A nanobody against a 2-oxoacid dehydrogenase acyltransferase domain

The starting design is a 116-residue nanobody (VHH) modelled against a 2-oxoacid dehydrogenase acyltransferase catalytic domain-containing protein from Rhabditida. All structures and effects on binding here are a prediction model's estimates, presumably sensible but never measured.

Target sequence: MLKEDKMIPISSYARTMVTSMTESLKIPRFGFCDEVNFDRIMTMRVELKKFEVTHSVRMSFMPIIIKAVSLALKKFPKLNAVMDKNVENVICKASHNISIAMDTPEGLVVPNIKHCEQLTLWEIAAELNRLQEAGSKMQIDPEDLKDGTFTLSNVGMIGGTYLVPVIMPPQLAIGAIGQISKLPRFDRQGNVCAASVVKFSWAADHRVIDGATVARFSNQVKRYLENPSNMIADLR

Starting design: QVQLQESGGGLVQAGGSLRLSCVASGRFFSNSLMVWFRQAPGKERKFVAAILLGGYLYAESVKGRFTISRDNAKNTVHLQMNSLKPEDTAVYYCHSVILAYLIEYWGKGTQVTVSS

Structure prediction before any mutation:
Amino acid sequence: MLKEDKMIPISSYARTMVTSMTESLKIPRFGFCDEVNFDRIMTMRVELKKFEVTHSVRMSFMPIIIKAVSLALKKFPKLNAVMDKNVENVICKASHNISIAMDTPEGLVVPNIKHCEQLTLWEIAAELNRLQEAGSKMQIDPEDLKDGTFTLSNVGMIGGTYLVPVIMPPQLAIGAIGQISKLPRFDRQGNVCAASVVKFSWAADHRVIDGATVARFSNQVKRYLENPSNMIADLR
Amino acid sequence: QVQLQESGGGLVQAGGSLRLSCVASGRFFSNSLMVWFRQAPGKERKFVAAILLGGYLYAESVKGRFTISRDNAKNTVHLQMNSLKPEDTAVYYCHSVILAYLIEYWGKGTQVTVSS
């Protein structure tokens, strides 16, 4: 039992979040959804997990998705951009600071992994693990919250297929990643086979991003994830 | 899957009161941003009020007249509307954002009509 009144920042955070999210909901959004075959990513992750002890890092699907998104953002820089304060200019960012939506005991935080364009898969995984641990302890560094350029949300825990993600201002785009499902699909010979399918749902600020840009970006991410050798070919 | 169901709309004379309710099905209600929007015929959808944990926000046109509240035990958000005016006539929509994932859902709306 508290013996005297104590000022708790949570109340101020909740009011800030209400204001920010309410303003975000006024942004006209273009949505684009597609499925991605994860069969090859499933195999790739199994092989990578063999080296988790060597790197002292857990390798989930998210670091692989983050890197594929970062590679695609090189080709579509308008999606890695922020709106300026006066809503007069779009500022395309050189750094890919990929924000990850996280639930904490005190609410949503959206820390980002800095410079994903320069990081290996293991470095991205290490940063993701660090941010997840910091979030669970309510110890997110304010510097981890600044300067995000694009947001990803892993929705696999709650289920669902296609979703309607909410943009995090001043960023221009967000992607939601659905649950992995085993689904029947036809192969090239016309036979039914089991496929590991993930549904992706993208949203972008339609005031400044046209639908064709979102669709081409989604197609590029899909090409990377369905055929990861294309990611290797585009690494520097 | 989250589903939202509004109720409590109807016809009321100016100066009267109505209480709207929005019942959310599914998980994650307690940390959801809950918002009321309204849309008059032929007009854009407009923000009315929002609630998240201990924070709330109202449109200027409804401050002092409308009160948003939530009952987490019943997964319900309420909008108490007092001193109603004819310009409050609209379809009122319940909206939810599951903040853990930045995912939104919409209700089907409930009609509020305020007669002169």

Numbering is sequential along each chain and follows no antibody scheme. The binder's Leu33, Phe37, Phe47, Leu52 and Leu57 cover a target helix from Met17 to Leu25. In CDR3, Leu102 sits among the target's Met21, Ala101, Leu108, Met168 and Ile174, while the loop's backbone hydrogen-bonds to that of the target's Val164 and Val166. Each trial makes replacements in the best design so far, the parent, and is compared with it.

Trial 1, F28R+A50F, is expected to be a much weaker binder. In the parent, Phe28 rests on the target's Ile158, and Ala50 just reaches the target's Val18 and Thr22. The variant cannot be placed reliably, so lost hydrophobic packing and crowding at the helix are only possible causes.

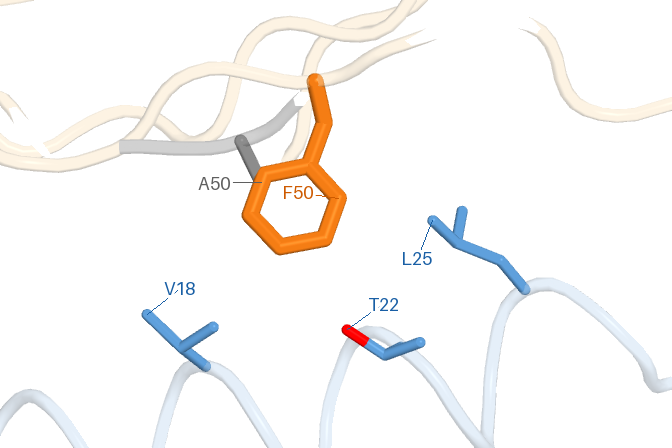
A50F beside the target's Val18, Thr22 and Leu25, with the old side chain gray, the new one orange and target residues blue. Only one of the repeated predictions is pictured each time, with dashes for its possible hydrogen bonds; the text follows the consensus of the predictions, so the two can differ.

Trial 2 makes Y56T, and predicted binding hardly changes. The tyrosine only grazes the target's Arg15 and Val18, and threonine makes no lasting contact, so the ring probably contributes little.

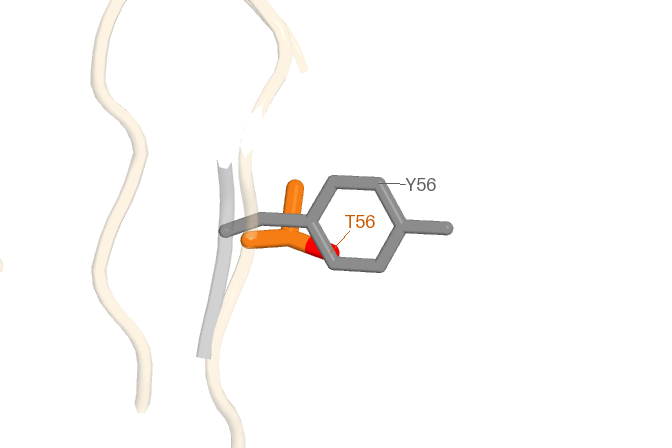
Y56T, with no target residue near enough to be drawn.

With G54D+I103Y, trial 3 is expected to bind far more weakly. The parent's Gly54 has no regular partner, whereas Ile103 lies against the target's Val155, Leu163 and Pro165. Tyrosine may be too large there, or aspartate may disturb CDR2, but no dependable pose emerges to distinguish the two.

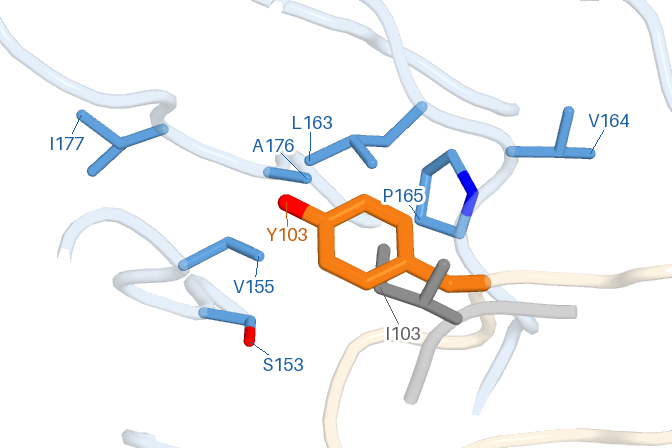
I103Y laid onto the parent's pose, near the target's Val155, Leu163 and Pro165.

Trial 4, A100K, gives what is expected to be a weaker binder. Like alanine, lysine touches the target's Asp103, but it forms no salt bridge. The binder's Leu52 also loses the target's Met17, while Tyr56 picks up the target's Met7. The long side chain may shift how the binder sits.

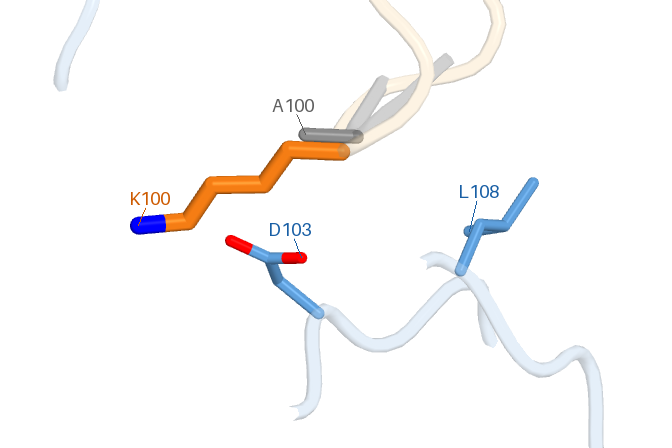
A100K with the target's Asp103 and Leu108.

In trial 5, G55L+Y56G leaves expected binding about where it was. Leucine reaches the target's Ser11, the new glycine has no steady partner, and the binder's Leu57 comes off the target's Thr22. The gain and losses may cancel.

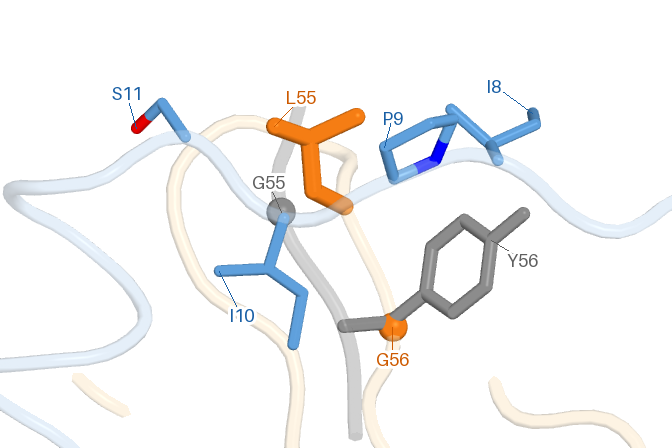
G55L+Y56G, with the parent laid onto the new pose, beside the target's Ile8 to Ser11.

Trial 6, N31K+E104S, is expected to be a stronger binder and becomes the parent. Where Asn31 merely brushes the target's Asp103, lysine forms a salt bridge with it. Ser104 gives up glutamate's salt bridge to the target's Arg29 and its packing on Val164 and Val166, but keeps the backbone pairing with Val164 and adds a hydrogen bond to that backbone. The binder's Leu99 and Ile103 lose the target's Leu108 and Pro165, respectively. Either replacement, or both, could account for the gain.

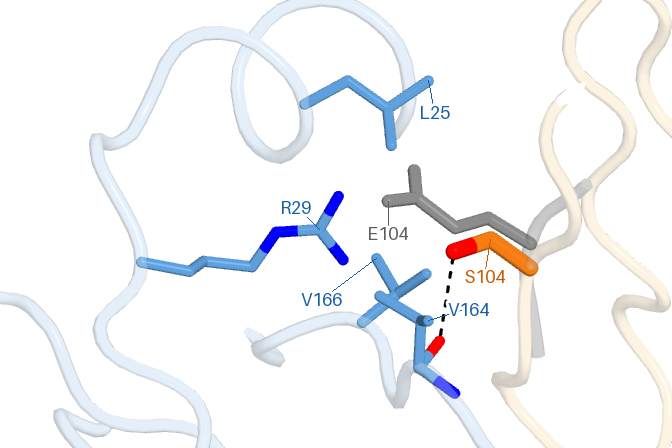
E104S among the target's Leu25, Arg29, Val164 and Val166.

L57R, in trial 7, makes no appreciable difference to predicted binding and is not kept. Leucine's packing on the target's Val18 and Thr22 gives way to hydrogen bonds with Thr22 and the Thr19 backbone, plus a salt bridge to Glu23. Repulsion from the target's nearby Lys26 may offset these bonds.

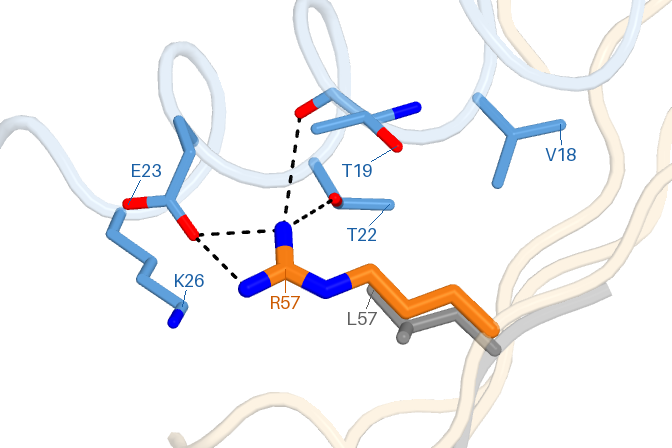
L57R with the target's Val18, Thr19, Thr22, Glu23 and Lys26.

Trial 8 makes G55A, which is expected to yield a stronger binder and is carried forward. Glycine scarcely meets the target helix, whereas alanine's methyl group settles against its Ala14 and Arg15. The binder's Leu52 also gains contact with Ala14. The methyl group probably fills a small gap.

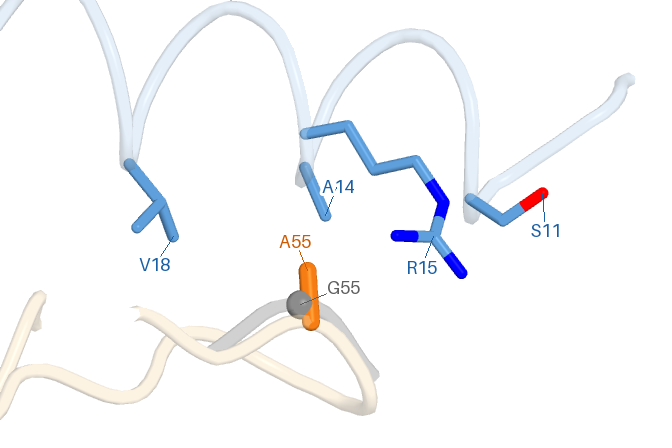
G55A beside the target's Ser11, Ala14, Arg15 and Val18.

From L102V+S104R, trial 9, a much weaker binder is expected. No trustworthy pose is found. Valine may be too short for the hydrophobic pocket that Leu102 fills, and arginine would bring bulk and positive charge close to the target's Arg29. Their effects cannot be separated.

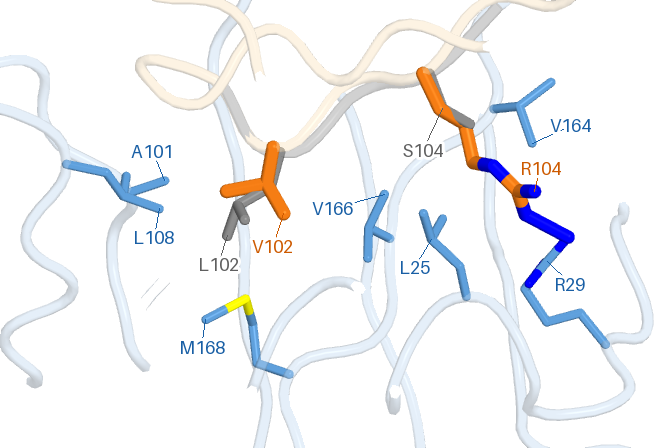
L102V+S104R with target residues including Arg29, Leu108, Val164, Val166 and Met168.

Trial 10, L52M, is expected to be a weaker binder. Leucine lies on the target's Ala14, Met17 and Val18, while methionine keeps Met17 and trades the others for Tyr13. Both are hydrophobic, so leucine's branched shape seems to suit this face of the helix better.

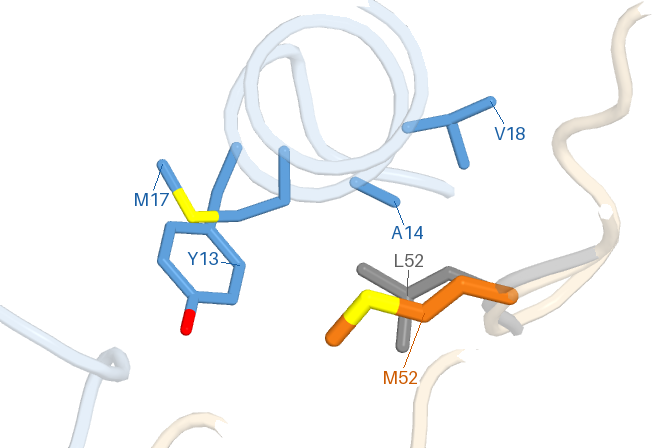
L52M against the target's Tyr13, Ala14, Met17 and Val18.

Trial 11 combines A100R+S104Q, and predicted binding is far weaker. Arginine touches the target's Asp103, as alanine does, without a salt bridge. Glutamine keeps the backbone pairing with the target's Val164, but exchanges serine's extra hydrogen bond there for one to the Pro165 backbone and presses on Val164 and Val166. This trial alone cannot assign the loss.

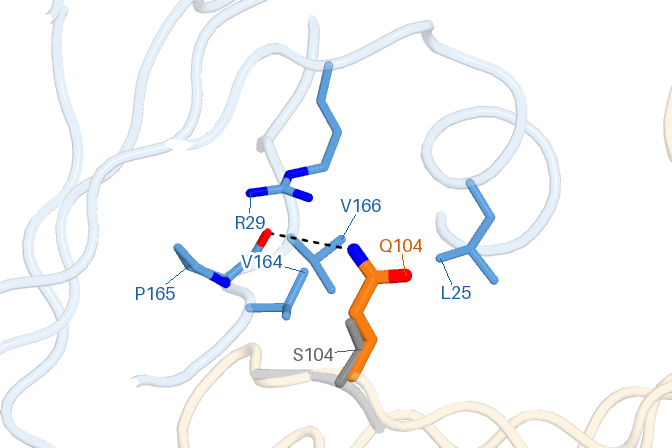
S104Q with the target's Arg29, Val164, Pro165 and Val166.

The L53T+L102W variant of trial 12 is expected to be a much weaker binder. Threonine loses leucine's packing on the target's Ile10 and Ala14. Tryptophan retains the backbone bond to the target's Val166 and reaches Val110 and Ile167, but leaves Ala101 and Ile174. The large ring may fit the pocket poorly, though the loss in CDR2 could matter as much.

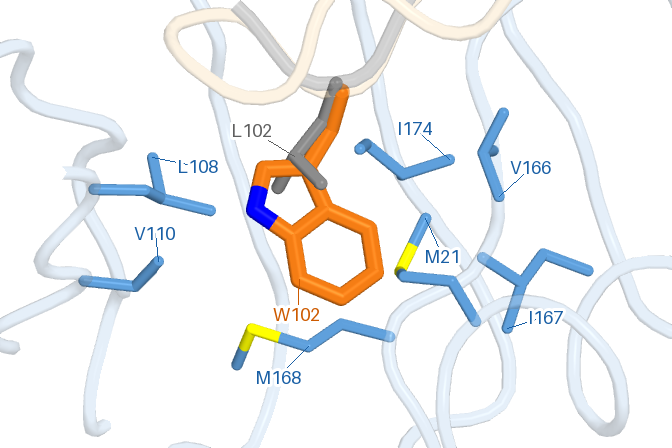
L102W among target residues including Met21, Val110, Ile167, Met168 and Ile174.

Trial 13 makes S104Q alone, and a far weaker binder is expected. Glutamine contacts the target as in trial 11 and could by itself explain that result. In both trials the binder's Ile103 regains the target's Pro165, and Phe47 loses the target's Lys26. Added packing does not help here, perhaps because a short side chain bonded to the Val164 backbone lets CDR3 seat better.

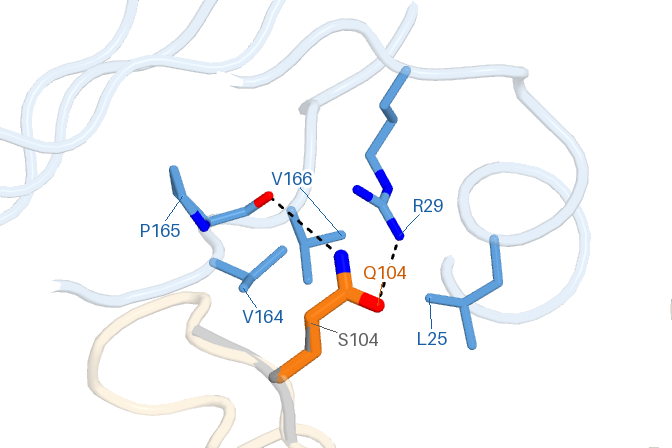
S104Q beside the target's Leu25, Arg29 and Val164 to Val166.

After R27H in trial 14, expected binding is essentially unchanged, and the parent stays. Neither side chain holds a steady contact with the target in this comparison.

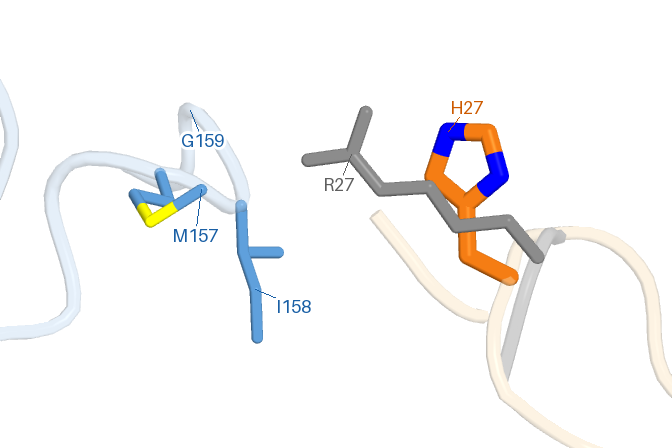
R27H near the target's Met157, Ile158 and Gly159.

Trial 15, L57R+L99V, is expected to be a stronger binder, and both replacements are kept. Arg57 again bonds to the target's Thr19, Thr22 and Glu23, still close to Lys26, but now also preserves leucine's contact with Val18. Valine at 99 stays on the target's Met17 and exchanges Met21 for Leu108. Since L57R alone is neutral, valine or the combination may be responsible, although that earlier comparison lacks G55A.

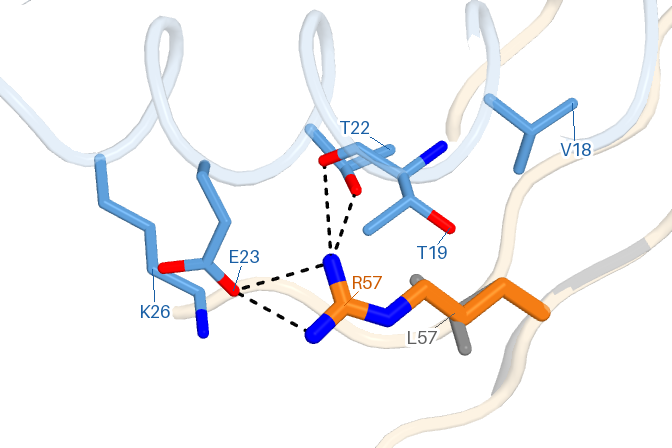
L57R along the target's Val18, Thr19, Thr22, Glu23 and Lys26.

With A100K+S104Q, trial 16 is expected to bind much more weakly. Lysine this time forms a salt bridge with the target's Asp103. Glutamine again reaches the backbone of the target's Pro165, at the cost of serine's side-chain hydrogen bonds to the Val164 backbone and, in this parent, Arg29. The result resembles S104Q alone, so the salt bridge apparently cannot compensate.

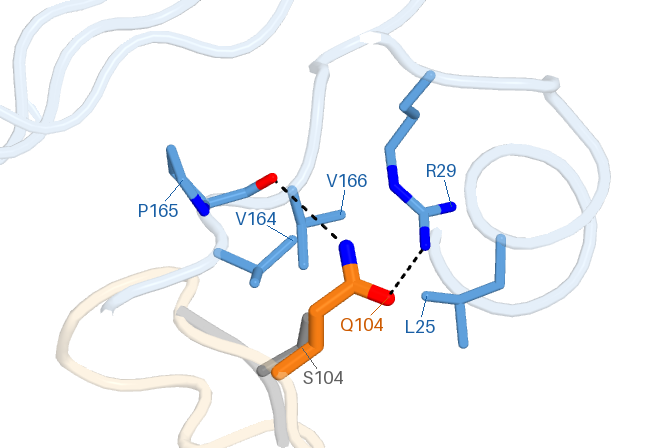
S104Q amid the target's Leu25, Arg29, Val164, Pro165 and Val166.

The best design overall comes from trial 15. It carries N31K+G55A+L57R+L99V+E104S, has a confidently predicted interface, and is expected to be a much stronger binder than the starting design.

Final design: QVQLQESGGGLVQAGGSLRLSCVASGRFFSKSLMVWFRQAPGKERKFVAAILLGAYRYAESVKGRFTISRDNAKNTVHLQMNSLKPEDTAVYYCHSVIVAYLISYWGKGTQVTVSS

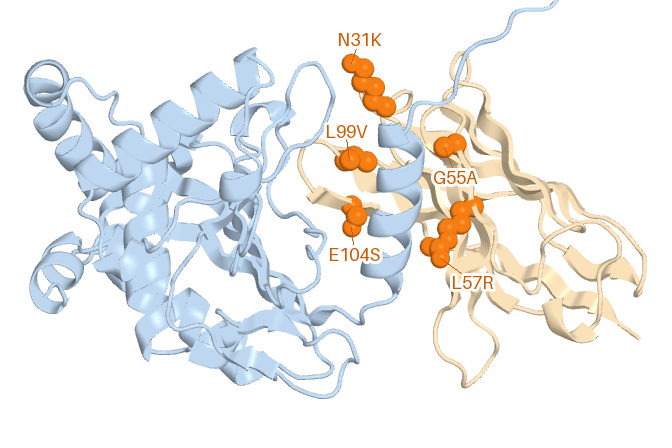
The final complex, with the target pale blue, the binder pale orange and the side chains that differ from the start as orange spheres.

The predictions favor a binder that covers the target helix with hydrophobic side chains and pairs its CDR3 backbone with the target's Val164 and Val166. In CDR3, Leu102 fills the hydrophobic pocket, flanked by Tyr101 and Ile103, and position 104 does best with a small hydrogen-bonding serine. Along the helix, the binder's Leu33, Phe37, Phe47 and Leu53 supply packing, with branched leucine preferred at 52 and alanine at 55. Arg57, facing the target's Glu23, is favored in company with Val99. The case for Lys31 is less certain, since it is never tried alone and its salt bridge is not among the final design's contacts.

The predictions argue most clearly against glutamine at binder position 104, and also against lysine at 100 and methionine at 52. Replacing the binder's Phe28, Leu102 or Ile103 looks risky as well, though that evidence comes only from paired replacements.